# Side-chain replacements in a nanobody against a NifU-type protein

The target was a NifU N-terminal domain-containing protein of the NIF iron-sulfur cluster assembly system, from Candidatus Nanohaloarchaea, and the sequence used may be one domain of it. The site was an acid-rich surface of helices and loops with a strand at its edge.

Target sequence: MCLDMYREEILDHSKRPRNEGKLEQEGVESEGKNPSCGDETDIYLKIENGEIKEIKHETDGCAISTASTSILSNRLVGMSTEEVKGLDSDWVQNELEIDLSPMRIKCAMLPVKTIQEALKE

Starting nanobody (VHH, 121 residues): QVQLVESGGGLVQAGGSLRLSCAASGFIIENYDNRWYRQAPGKEREWVAAILGRYIFTYYADSVKGRFTISRDNAKNTVYLQMNSLKPEDTAVYYCNVSDHSTSGGRDHYWGQGTQVTVSA

The predicted pose of the binder on its target:
């Protein structure tokens, strides 16, 4: 049950990504690329008082990268930017409820790494 | 009725320790993301620590790493913040926050009333 449900959620988010598009207003923009698999994402953040208020993205990547970006964009809203800077692959795999090979972990980390890079500014 | 009650604050000398408690009633705290925030006079509220989801992954702001420890006792439905090596800059009202870890924008948040921590030089 649990494994099947997670595979369905991954497939759904890969085919119908949530929060796809650009922000209506200006925000922080960052581009991420994963050289290992060629995935790319543009991520747009609205940040107020050190907290992420809205996330939009335009992701061109594999099923894992796309699903990760879609799922985690819902999970990251409301977090402090300092909290987000500390998130790691353990958190990502837990939120996606899958164990990934080292290669696929990089795909899954794409949105978090892209956002963390944006927050260095 | 859903409530969060913080306790354990007080006045302490620099270098000392305090343990804050956040007792939850009306819901099962294990099913939620748990965080501590603090707010010093004239400053914005800032995130301090998180224990996320059903797993015990913990995350800390850089200013408190190595000194503070967040933990959860599911049997007592209580979240703790152990604060060691306290500094005057740790002086603030500390707030417990509980949120649905799967929710974004418009999500249910529960806040306590806060407990004052004062660290004297």
């Amino acid at each position: 049950m649990c494994l099947d449900m997670y595979r369905e959620e991954i497939l759904d988010h890969s085919k119908r990504p949530r929060n796809e598009g650009k922000l209506e207003q200006e925000g922080v923009e960052s581009e991420g690329k994963n050289p290992s698999c060629g995935d790319e994402t543009d991520i747009y953040l609205k940040i107020e008082n050190g907290e992420i208020k809205e996330i939009k993205h335009e992701t061109d990547g594999c099923a894992i990268s796309t699903a990760s970006t879609s799922i985690l964009s819902n999970r990251l809203v409301g977090m402090s930017t300092e909290e987000v800077k500390g998130l790691d692959s353990d958190w990502v795999q837990n939120e996606l409820e899958i164990d990934l090979s080292p290669m696929r972990i990089k795909c899954a980390m794409l949105p978090v790494k892209t956002i963390q890079e944006a927050l260095k500014e | 009725q859903v409530q969060l009650v913080e306790s354990g604050g007080g006045l302490v000398q620099a270098g000392g320790s305090l343990r804050l408690s956040c007792a939850a009633s009306g819901f099962i705290i294990e099913n939620y993301d748990n965080r501590w925030y603090r707010q010093a006079p004239g400053k914005e509220r800032e995130w301090v620590a998180a224990i996320l989801g059903r797993y015990i992954f913990t995350y800390y702001a850089d200013s408190v790493k190595g000194r503070f420890t967040i933990s959860r006792d599911n049997a007592k439905n209580t979240v703790y913040l152990q604060m060691n090596s306290l500094k005057p800059e740790d002086t603030a009202v500390y707030y417990c926050n509980v949120s649905d870890h799967s929710t974004s924008g418009g999500r249910d948040h529960y806040w306590g009333q806060g407990t004052q921590v004062t660290v004297s030089a």

All structures were computed, and every verdict on binding came from a predicted interface, not a measurement. Residues are numbered sequentially along each chain, without an antibody numbering scheme.

In the starting model, the binder's R35 (CDR1) formed a salt bridge with target E83, and framework W47 lay against target S80, E82 and E83. From CDR2, L52 met target W91, Y55 met N94, F57 covered D90 and N94, and Y59 touched G86 and hydrogen-bonded to D88. Each trial modified the best design so far, called the baseline.

## Trial 1: Y55->K

The predicted outcome of Y55->K in CDR2 was a gain in binding. The tyrosine had rested on target N94, which the lysine only grazed. Elsewhere, binder D33 gained a salt bridge and H101 a packing contact with target R75, while F57 reached target W91. A flexible, positive side chain may have suited this acidic surface better than a ring. K55 entered the baseline.

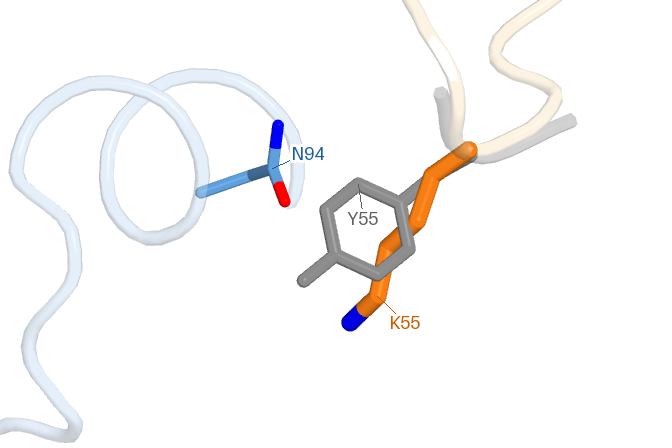
Y55->K beside target N94, with the old side chain in gray, the new one in orange and target residues in blue. Here and below, any dashes link polar atoms that lie close in one sampled model; the text counts only contacts that most of the models share.

## Trial 2: D33->N

The modelled effect of D33->N in CDR1 on binding was detrimental. The neutral amide gave up the salt bridge with target R75 and found no lasting partner. Binder W47 also left target S80, and F57 left W91. Because the two side chains are similar in size, the missing charge was a likely cause. D33 was retained.

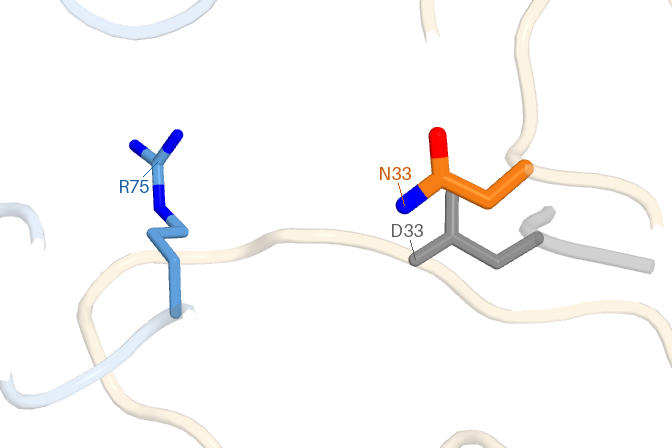
D33->N with target R75.

## Trial 3: D33->W

Predicted affinity following D33->W turned out lower. The tryptophan lay against target R75, M79 and W91, but the salt bridge was again absent. Broader packing apparently did not compensate for the charge in this baseline, which kept D33.

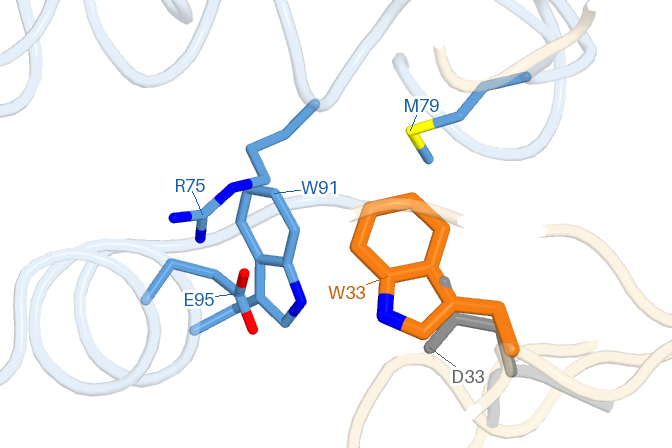
D33->W with target R75, M79, W91 and E95.

## Trial 4: F57->L

With F57->L in CDR2, the binder's computed affinity climbed. Leucine covered the same target residues as phenylalanine, D90, W91 and N94, and binder Y59 added packing against target D88. The smaller hydrophobic side chain may have fitted more comfortably. The D33 salt bridge with target R75 disappeared, so that pairing was evidently not essential. L57 was carried forward.

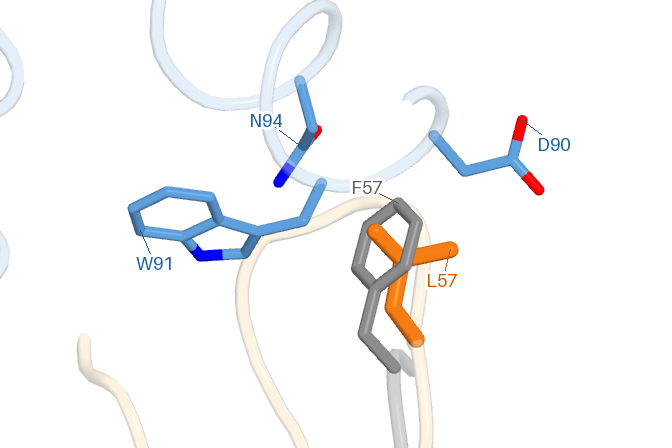
F57->L with target D90, W91 and N94.

## Trial 5: R35->Y, G53->F and S104->D

This trial combined R35->Y in CDR1, G53->F in CDR2 and S104->D in CDR3, and predicted affinity worsened sharply. Y35 still touched target E83 but could not form a salt bridge. F53 made no steady contact where glycine had brushed target N94. D104, replacing a serine that skimmed target N74, paired with target R18 and hydrogen-bonded to H13, but sat near the like-charged D12. Binder W47, K55 and L57 each lost packing. The loss could not be assigned to one replacement, and none was kept.

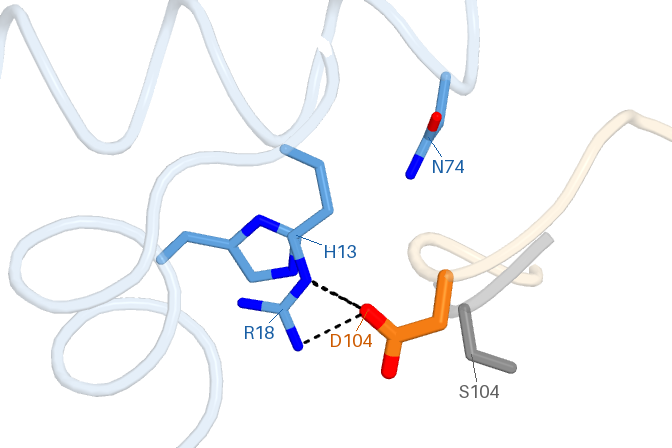
S104->D with target H13, R18 and N74.

## Trial 6: Y59->D

By the model's reckoning, the Y59->D variant was a far weaker binder than the baseline. This CDR2 tyrosine had lain across target G86, L87 and D88 and hydrogen-bonded to D88. The variant could not be placed reliably on the target, so its contacts were unknown. Removing the ring and putting a negative charge near D88 plausibly both contributed. Y59 stayed.

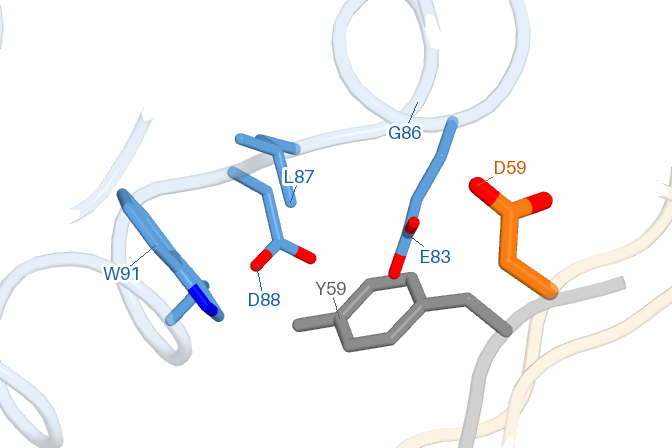
Y59->D with target E83, G86, L87, D88 and W91.

## Trial 7: S104->A

The predicted outcome of S104->A in CDR3 was no real change in binding. Serine and alanine both made only glancing contact with target N74, suggesting that the hydroxyl contributed little. The baseline kept S104.

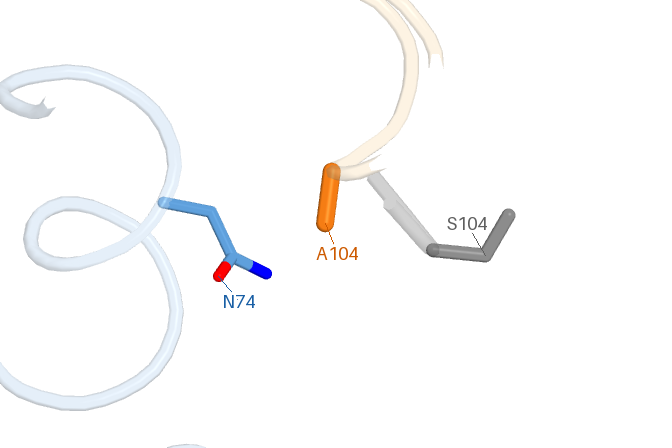
S104->A near target N74, with the old binder laid onto the new pose.

## Trial 8: K55->R

The computed effect of K55->R on binding was neutral. In the current baseline, K55 packed against target N94 and formed a salt bridge with target D99. Arginine kept only the N94 contact, and binder L52 slipped off target W91. A long, positive side chain seemed sufficient here, with or without the bridge. K55 was retained.

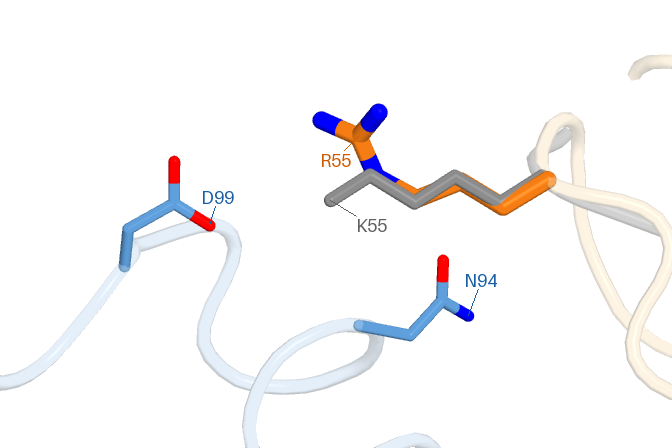
K55->R with target N94 and D99.

## Trial 9: T103->Y

Predicted affinity following T103->Y in CDR3 was essentially unchanged. Like the threonine, the tyrosine scarcely reached target N74, so the larger ring appeared to have nothing to engage. Binder K55 lost its packing against target N94. The replacement was not adopted.

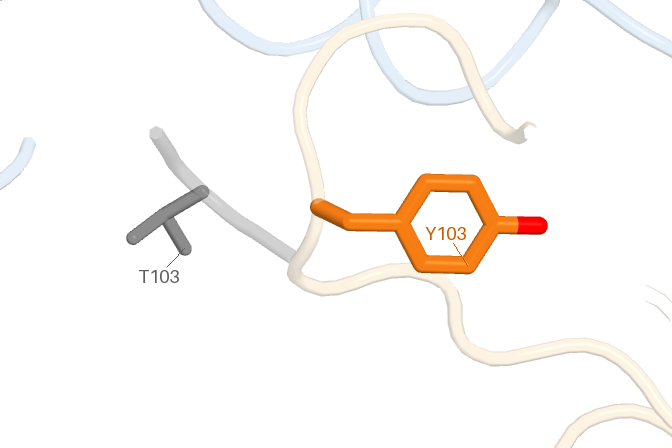
T103->Y, with the old binder laid onto the new pose and no target residue close enough to be drawn.

## Trial 10: R35->H

With R35->H, the binder's modelled affinity slipped. Histidine hydrogen-bonded to target E83, where arginine had provided both packing and a salt bridge. New CDR3 contacts, from H101 to target R75 and from R107 to target G78, did not offset the change. E83 probably favored a long, fully charged partner, consistent with the earlier variant containing Y35. R35 stayed.

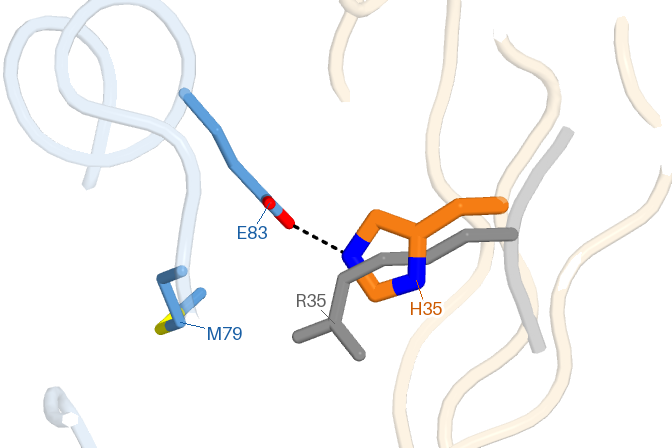
R35->H with target M79 and E83.

## Trial 11: A50->R

This trial tested A50->R in CDR2, and predicted affinity fell steeply. The alanine had only just reached target E83, whereas the arginine formed a salt bridge with it. However, binder W47 lost target S80, and L57 lost W91. A bulky cation beside binder R35, which already served E83, may have crowded the interface. A50 was retained.

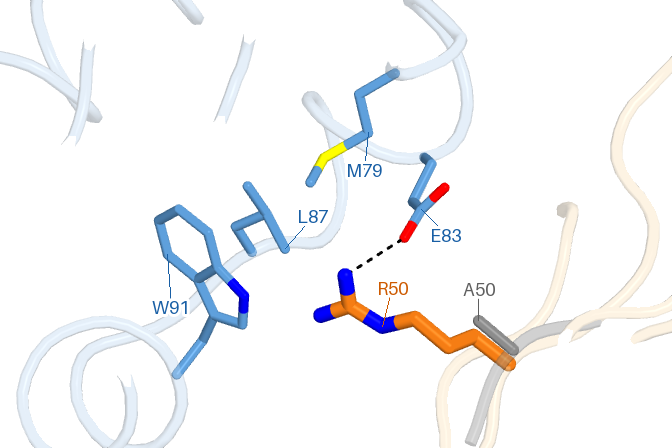
A50->R with target M79, E83, L87 and W91.

## Trial 12: L52->W

The model rated the L52->W variant a weaker binder than the baseline. This CDR2 leucine had packed only against target W91. Tryptophan extended to target M79 and E95 and hydrogen-bonded to E83. These added contacts did not explain the decline, although the large ring may have been hard to accommodate. It was not kept.

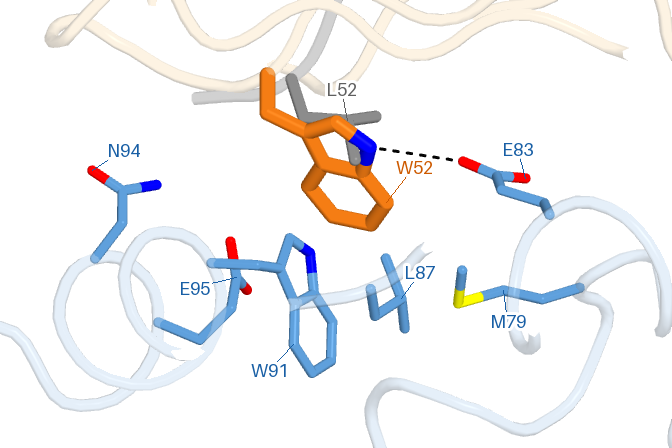
L52->W with target M79, E83, L87, W91, N94 and E95.

## Trial 13: L52->T, G106->P and R107->P

The predicted outcome of L52->T in CDR2, together with G106->P and R107->P in CDR3, was a gain in binding. T52 only brushed target W91 and N94. P106 packed against target V77, where glycine had made no stable contact, and P107 remained a light contact, adding target R75 to N74 and V77.

Binder W47 gained a hydrogen bond to target E83, and E44 met target N49. Y59 shifted from target G86 to W91, which L57 left. The prolines may have stiffened CDR3 while the smaller threonine let neighbors settle, but no replacement was isolated. All three entered the baseline.

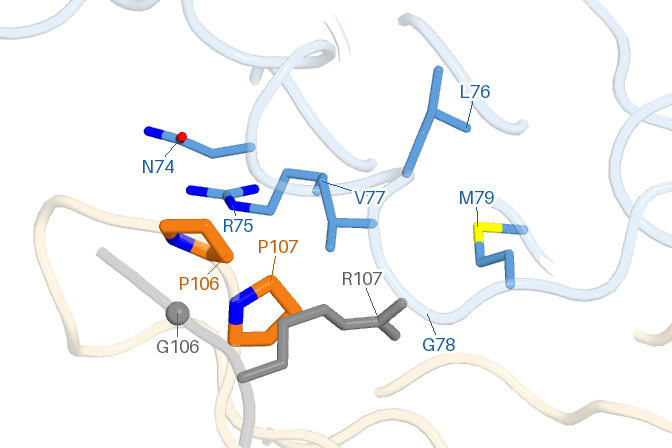
G106->P and R107->P with target N74, R75, L76, V77, G78 and M79.

## Trial 14: T52->G, P106->A and P107->K

The modelled effect of T52->G, P106->A and P107->K on binding was detrimental. G52 kept only a faint contact with target N94, and neither A106 nor K107 held on to the target. Binder R54 and H101 gained backbone hydrogen bonds, to target N94 and R75 respectively. The result was consistent with a benefit from a rigid CDR3 against V77, though the change at position 52 could also have been responsible. The baseline stood.

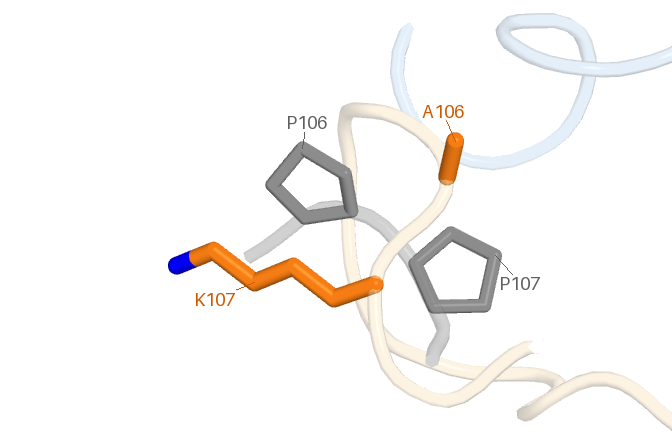
P106->A and P107->K, with the old binder laid onto the new pose and no target residue close enough to be drawn.

## Trial 15: A50->S, L57->F and Y59->F

Computed affinity following A50->S, L57->F and Y59->F, all in CDR2, turned out lower. S50 hydrogen-bonded to target E83, while binder W47 lost its own bond to that residue. F57 covered target D90 and N94 as leucine had. F59 touched target G86 and W91 but, lacking the hydroxyl, no longer bonded to D88. That loss and the return to the less favored F57 were both plausible causes. None of the replacements was kept.

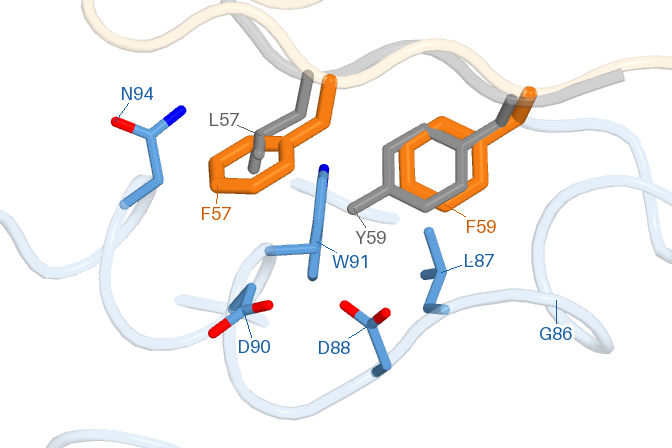
L57->F and Y59->F with target G86, L87, D88, D90, W91 and N94.

## The final design

The best design came from trial 13 and carried L52->T, Y55->K, F57->L, G106->P and R107->P. It was predicted to bind far better than the starting nanobody, and its interface was modelled with confidence.

Final sequence: QVQLVESGGGLVQAGGSLRLSCAASGFIIENYDNRWYRQAPGKEREWVAAITGRKILTYYADSVKGRFTISRDNAKNTVYLQMNSLKPEDTAVYYCNVSDHSTSGPPDHYWGQGTQVTVSA

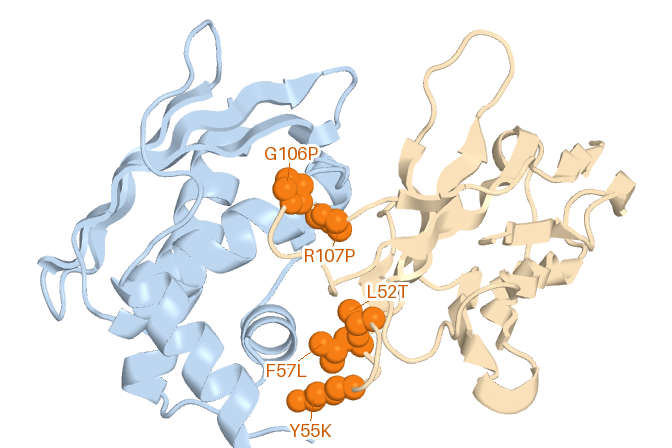
The final complex, with the target in pale blue, the binder in pale orange and side chains that differ from the start as orange spheres.

## What the predictions favored

The predictions favored an interface built around target E83 and the stretch from D88 to N94. At E83, the binder was best served by arginine at position 35 for a salt bridge, with W47 packing alongside and a small alanine at 50. Tyrosine at 59 supplied both a hydrogen bond to target D88 and a ring against W91. Leucine was preferred to phenylalanine at 57, over target D90 and N94, and lysine or arginine suited position 55 near N94.

Threonine at 52 and prolines at 106 and 107, near target V77, were favored as a set. Aspartate at 33 outperformed both alternatives, although it ended near the like-charged target E95 without its salt bridge. Positions 103 and 104 tolerated the single replacements tried.

The predictions argued against an acid at 59, removal of the charge at 35, and bulky residues at 33, 50 or 52. Extra contacts from those large side chains accompanied weaker predicted binding, so fit appeared to matter more than added contact.